The target is dUTP diphosphatase, an enzyme that hydrolyses dUTP and so helps keep uracil out of DNA. Its site combines a patch of β-strands with neighbouring loops and short helical stretches.

Target sequence: MKTRGFEVVKTENRKFAAETISLPLRGDKGSAGYDFFSNETVDIAPLKQHIFWTDVKSYMLEDEVLKVYIRSSVGIKKGLVLSNGTGIIDASYYNNPGNDGNIGIAIRNQSGENVRVEKGERIAQGIFEKYLLADEDNVANEARIGGVGSTGR

The starting design is an 80-residue helical minibinder: MLTEEEFDRHLRYFRRLAEAKGKPQFAELFEDDDPEKALEDFLAFFPGDAEAHRIFAKLKQNPEDLRRFKEALRAFLRSQ

Modelled complex:
């Protein structure tokens, strides 16, 4: 029985089919985060962003989330940030019909210079966490609405 | 092929997603002429939105719907 982990997405959903995909790894036994690797060498122009497709999907328990953070090695040293702040990967993303759960890490270059990320470089880290629900936990009913929640129409 | 009502409803949904995260950051994703790439890159920002991914899967079933959708969303993202 699987509880949480990483898998390579189905062949048809891979962006890097010719590459051997490295599943996220912790740097050592004391690290909380699983390092995600770049599958490509890319230059990111000033103020532009790049989507680093990992070809990795993640499974977890229903009450867990995978939070994705920029690594200090590319954040501090290269001036790169996650375009959307902290990434939130839900259990429902795994095996979704659109892209099989392929995790894409959007990174923006906030420096004034061109920044190169090399294939195999560690660009982000993921930490699995449990989360709690608020009282009167009201969710949007996807079956009733094809859009955002009932109040956000 | 989507009906016009379905297409418009799905497009409004994606427009709201873009607004929730800030429209300007998405415009550059739609600069080249690959509808599937543009929409998939956009959805990298919404990994927890099952409805968005279901809509994307449906759009991929018809190349013309996919192209039209990408172009309509691109136009919205470039508007003020």
């Amino acid at each position: 029985m699987k509880t949480r982990g990483f898998e390579v997405v189905k062949t048809e959903n891979r962006k890097f089919a010719a590459e051997t995909i490295s599943l996220p790894l912790r740097g050592d036994k004391g690290s909380a985060g699983y390092d995600f690797f770049s599958n490509e060498t890319v230059d990111i122009a000033p103020l532009k962003q790049h989507i680093f497709w990992t070809d990795v999907k993640s499974y977890m328990l229903e009450d867990e989330v995978l939070k994705v953070y920029i690594r200090s090695s590319v954040g501090i040293k290269k001036g790169l940030v996650l375009s959307n702040g902290t990434g939130i990967i839900d259990a429902s993303y795994y095996n979704n019909p659109g892209n099989d759960g392929n995790i894409g890490i959007a990174i923006r270059n906030q420096s004034g210079e061109n920044v190169r990320v090399e294939k195999g470089e560690r660009i982000a880290q993921g930490i699995f966490e449990k989360y709690l629900l608020a009282d009167e936990d009201n969710v949007a009913n996807e079956a009733r609405i094809g859009g955002v929640g009932s109040t956000g129409r | 092929m989507l009906t016009e009502e379905e297409f418009d409803r799905h497009l409004r949904y994606f427009r709201r997603l873009a607004e929730a995260k800030g429209k300007p950051q998405f415009a550059e994703l739609f600069e080249d002429d690959d509808p599937e790439k543009a929409l998939e890159d956009f959805l990298a920002f919404f990994p927890g939105d099952a409805e968005a991914h279901r809509i994307f899967a449906k759009l991929k079933q018809n190349p013309e719907d996919l192209r039209r959708f990408k172009e309509a969303l691109r136009a919205f993202l470039r508007s003020q």

All structures and binding effects here come from computation, not measurement. Each mutant is compared with the incumbent, the best design so far, and every substitution is in the binder.

## Mutant 1: H53->F

Binder H53, in helix 4, rests against target Y93 and N96. Phenylalanine here is predicted to be helpful, and this mutant becomes the incumbent. F53 keeps those partners and reaches target G98 and N99, while binder E40 gains a hydrogen bond to N99. The larger, nonpolar ring probably covers this loop better.

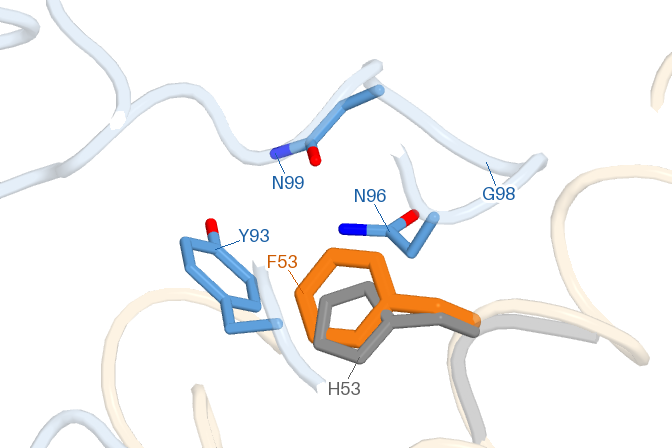
H53->F beside target Y93, N96, G98 and N99, with the old side chain gray, the new one orange and target residues blue. Only one of the repeated predictions is pictured each time, with dashes for its possible hydrogen bonds; the discussion ignores those that don't recur across predictions.

## Mutant 2: F53->N and K58->R

In helix 4, F53 covers target Y93, N96, G98 and N99, while K58 has no lasting partner. The modelled interaction gets weaker. N53 retains only N96, binder E40 loses its bond to N99, and R58 remains unengaged. Lost ring packing is the likelier cause, though neither substitution is tested alone.

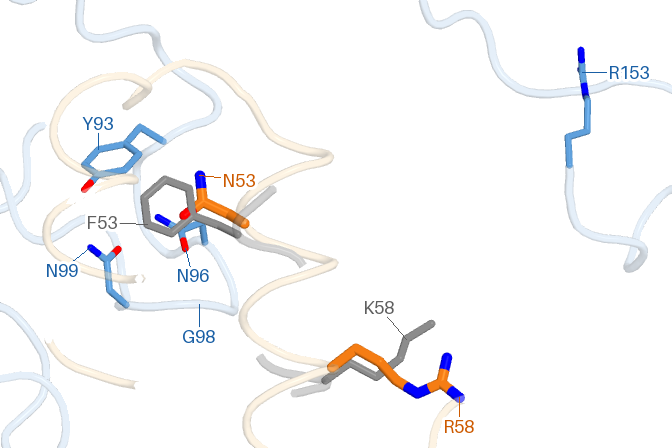
F53->N and K58->R, with target Y93, N96, G98, N99 and R153.

## Mutant 3: Q25->L and F53->Y

Q25, in helix 2, hydrogen-bonds through its backbone to target Q49, and F53 lies on the Y93 to N99 stretch. Together the substitutions are predicted to be harmless but no real gain, so the incumbent stays. L25 keeps the bond and meets target S83. Y53 gives up G98 but hydrogen-bonds to Y93, perhaps an even trade.

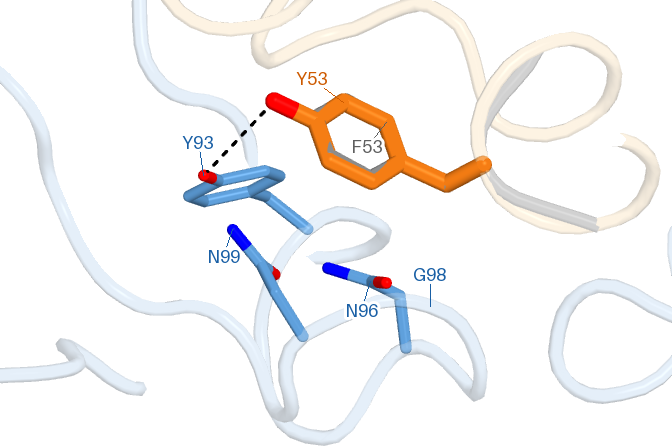
F53->Y, with target Y93, N96, G98 and N99.

## Mutant 4: F56->W and A57->I

These helix 4 neighbours sit on target G98 and P97, respectively. The mutant is predicted to bind much more weakly. I57 touches both, but W56 only grazes G98 and binder F53 loses N96. The added bulk may shift the helix against the loop.

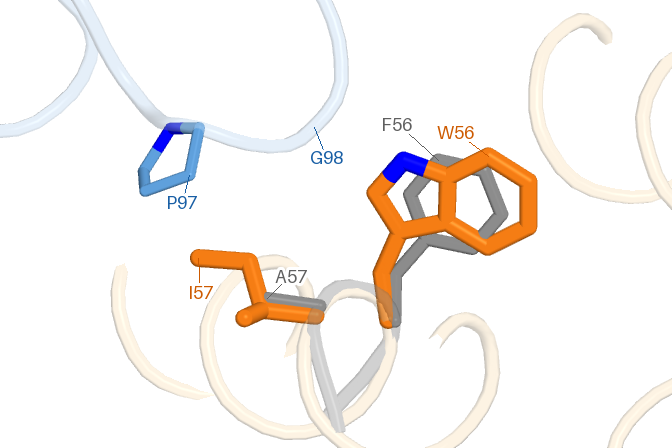
F56->W and A57->I near target P97 and G98, with the old binder laid onto the new pose.

## Mutant 5: A44->W and K58->S

A44, in helix 3, nestles against target W53 and G104, whereas K58 makes no stable contact. The pair is expected to hurt badly. No reliable pose emerges, plausibly because an indole cannot fit where a methyl group sat.

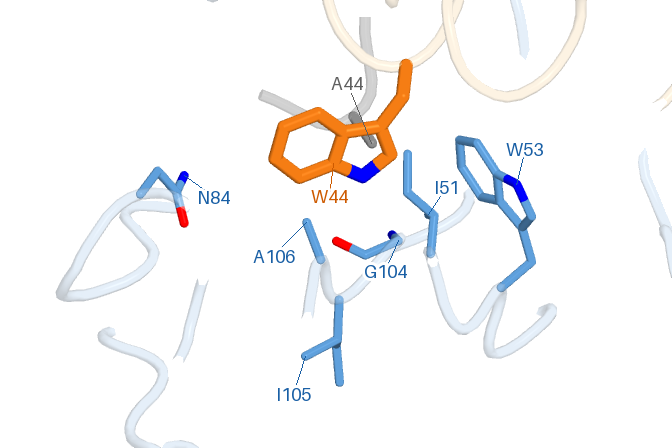
A44->W, with target I51, W53, G104 and A106.

## Mutant 6: E28->K and R54->E

E28, in helix 2, forms a salt bridge with target R108 and a hydrogen bond to the Q49 backbone. R54, in helix 4, brushes target P97 and G149. Reversing both charges is predicted to be very harmful. The binder's placement becomes uncertain, and repulsion between K28 and R108 could contribute.

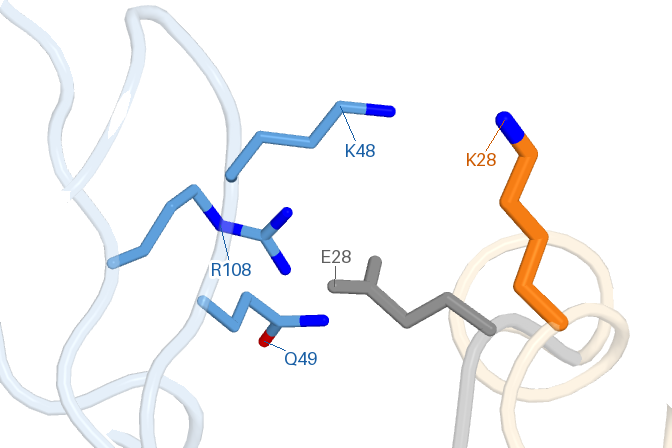
E28->K, with target K48, Q49 and R108.

## Mutant 7: D41->W and G48->K

D41, in helix 3, lies against target I51 and hydrogen-bonds to target W53. G48, in the following loop, skims target I88, D90 and S92. The modelled interaction gets far weaker, with no dependable pose. Tryptophan removes a hydrogen-bond acceptor, and either larger side chain could crowd the interface.

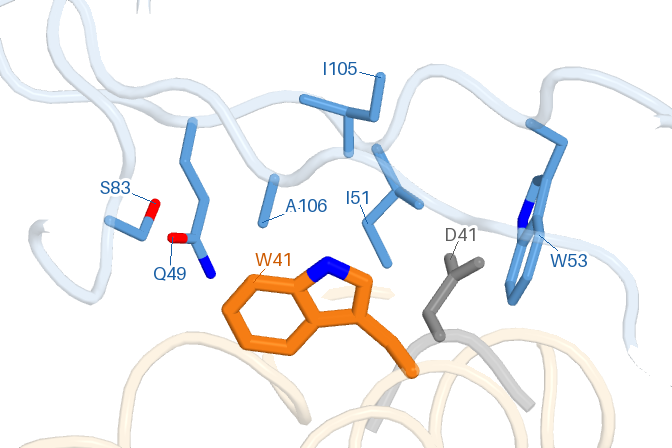
D41->W, with target Q49, I51, W53 and A106.

## Mutant 8: E40->Q and K70->Y

E40, in helix 3, pairs with target K15, leans on W53 and hydrogen-bonds to N99. K70, in helix 5, has no regular partner. Much weaker binding is predicted. Q40 still touches K15 and W53 but forms neither polar link, Y70 finds no partner, and binder L29 leaves target I51. Which loss matters is unresolved.

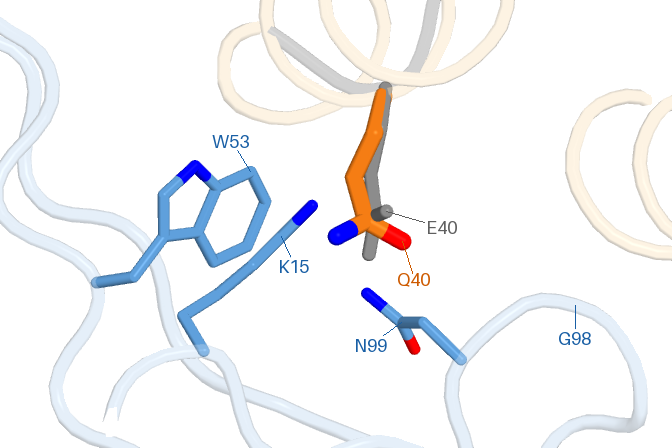
E40->Q, with target K15, W53, G98 and N99.

## Mutant 9: Q25->L

Q25 holds target Q49 by a backbone hydrogen bond. Leucine alone leaves predicted binding about the same, and the incumbent stands. The bond survives, presumably because it needs no particular side chain. This suggests that tyrosine in mutant 3 is also roughly neutral.

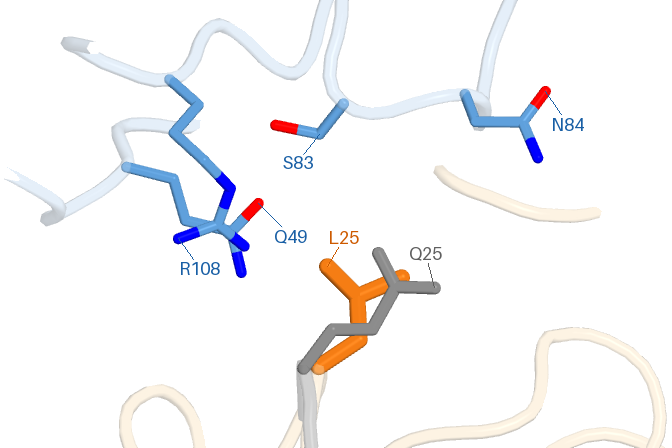
Q25->L, with target Q49, S83, N84 and R108.

## Mutant 10: E40->S and A50->R

E40 engages target K15, W53 and N99, while A50, in helix 4, only just reaches target S92. This mutant is predicted to bind more tightly and becomes the incumbent. S40 hydrogen-bonds to K15, binder A44 gains target I51, and R50 rests on S92 despite the like charge of target R144 nearby. Serine may let helix 3 settle closer, or arginine may add useful surface. Either way, the K15 salt bridge appears dispensable.

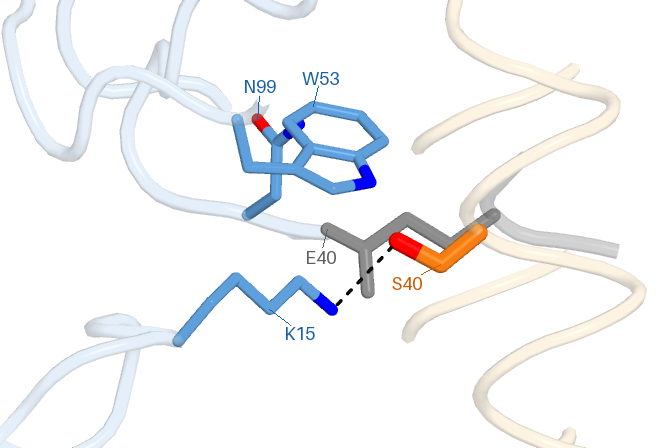
E40->S, with target K15, W53 and N99.

## Mutant 11: S40->R and A44->G

In helix 3, S40 bonds to target K15, and A44 fits against target I51, W53 and G104. These substitutions are expected to hurt severely, and no trustworthy pose results. Arginine may repel K15, while glycine removes packing and tends to loosen helices.

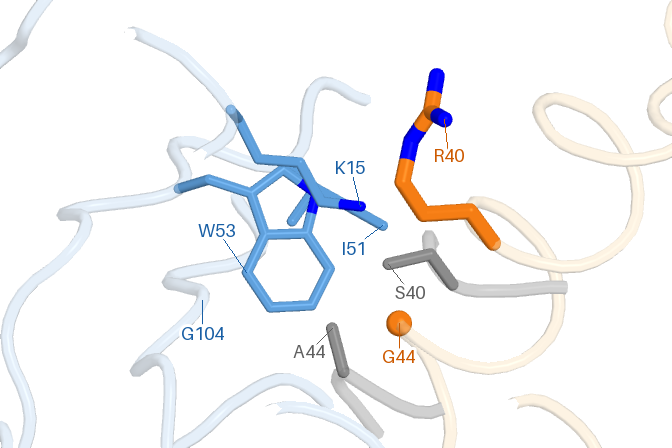
S40->R and A44->G, with target K15, I51, W53 and G104.

## Mutant 12: D41->H

D41 touches target I51 and hydrogen-bonds to target W53. With histidine, the modelled interaction gets much weaker. H41 contacts both residues but lacks the bond, suggesting that packing cannot replace a compact, well-placed acceptor.

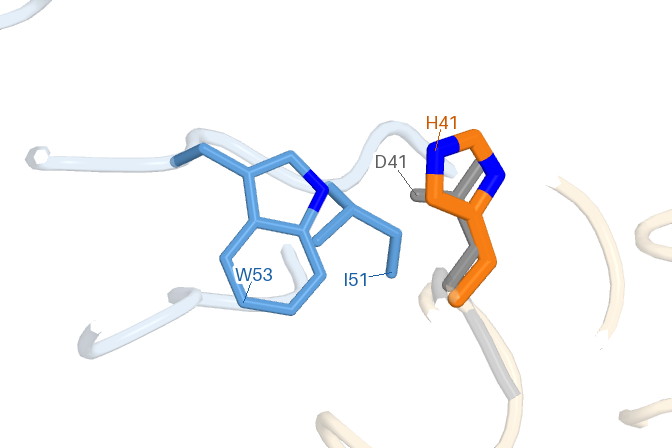
D41->H, with target I51 and W53.

## Mutant 13: E51->D and F53->M

In helix 4, E51 has no persistent contact, and F53 spans target Y93, N96, G98 and N99. The combination is predicted to be strongly harmful. M53 keeps the same partners and D51 gains none, yet distant binder L29 loses target Q49 and I51. Local contacts do not explain this, though a flexible methionine or a helix-weakening aspartate might.

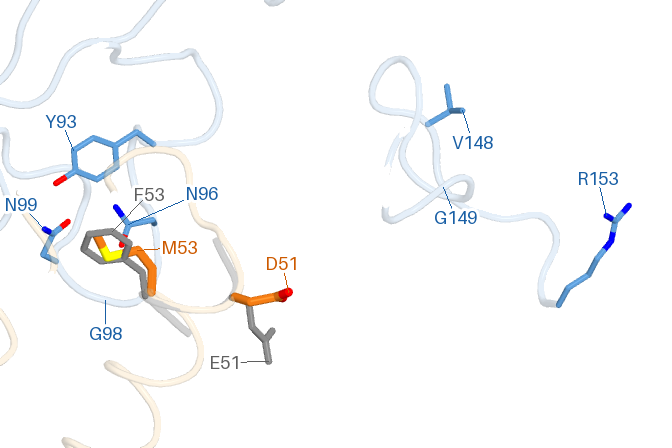
E51->D and F53->M, with target Y93, N96, G98, N99 and R153.

## Mutant 14: K60->H

K60, in helix 4, hydrogen-bonds to the backbone of target G98. Histidine is expected to hurt greatly. H60 makes no steady contact, probably being too short, and a new salt bridge from binder E36 to target K15 does not compensate.

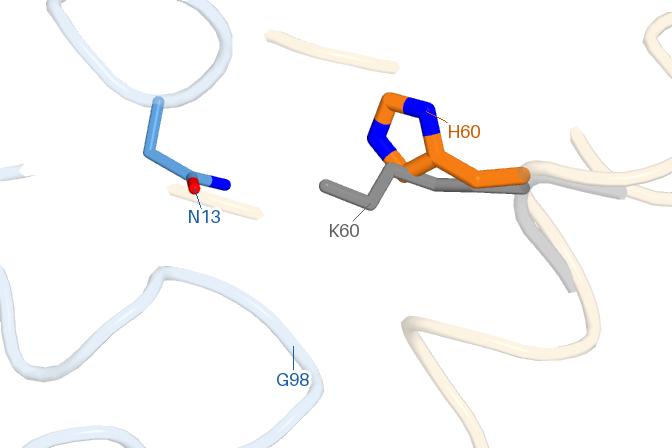
K60->H, with target N13 and G98.

## Mutant 15: D41->W

Aspartate's contacts with target I51 and W53 are tested again, now by tryptophan alone. The mutant is predicted to bind far more weakly and has no convincing pose. As with histidine, bulk and a lost hydrogen bond are likely causes, and they could suffice to explain mutant 7.

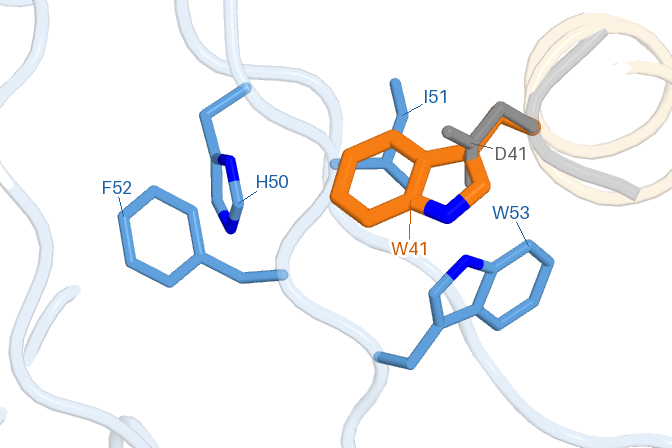
D41->W near target I51 and W53, with the mutant laid onto the earlier design's pose.

## Mutant 16: E51->F

E51 has no enduring partner on the target. Phenylalanine here is predicted to be highly harmful, leaving the pose uncertain. The contacts offer no explanation, but the result raises the possibility that E51->D contributes to mutant 13's outcome.

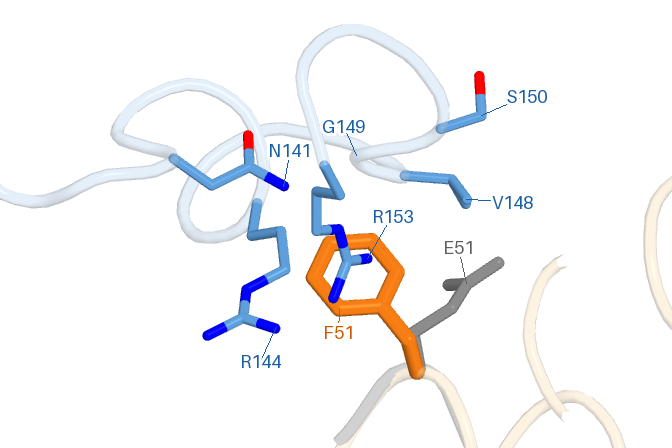
E51->F near target R144, V148, G149 and R153, with the mutant laid onto the earlier design's pose.

## Mutant 17: E28->F and R54->M

E28 links to target Q49 and R108, while R54 lightly touches target P97. The modelled interaction weakens sharply. F28 rests on Q49 without either polar link, and M54 lies against P97. Binder Q25 and L29 also lose their target contacts, suggesting that E28 anchors helix 2, although R54 changes in both mutants that test it.

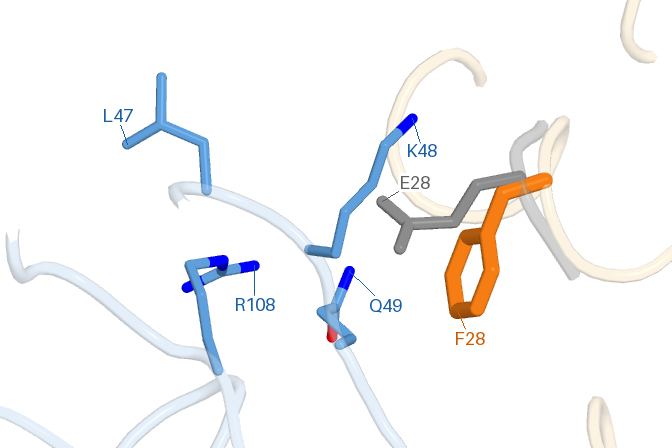
E28->F, with target L47, K48, Q49 and R108.

## What the target wants

The best design is mutant 10, carrying H53->F, E40->S and A50->R: MLTEEEFDRHLRYFRRLAEAKGKPQFAELFEDDDPEKALSDFLAFFPGDREAFRIFAKLKQNPEDLRRFKEALRAFLRSQ

It is predicted to bind far more tightly than the starting design, with a confidently modelled interface.

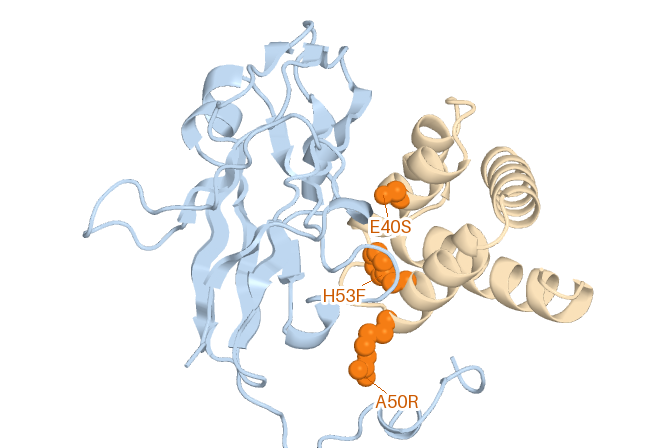
The whole final complex, with the target pale blue, the binder pale orange and side chains that differ from the start as orange spheres.

Along the target's strands, the predictions favor a compact acceptor at binder position 41 for target W53, alanine at 44, and glutamate at 28 for target Q49 and R108. Binder L29, F45 and P47 supply nonpolar packing but are never varied. Position 25 works through its backbone and accepts leucine.

At the target's Y93 to N99 stretch, the predictions favor phenylalanine or tyrosine at binder position 53 and a long donor, lysine, at 60, with F56 and A57 left unenlarged. Serine at 40 and arginine at 50 are favored as a pair. Apart from that pair and H53->F, no tested change improves predicted binding, and much of the evidence comes from double mutants.

The predictions argue against bulky rings at binder positions 41 and 44, positive charges facing target K15 or R108, and replacing E51 merely because it appears idle.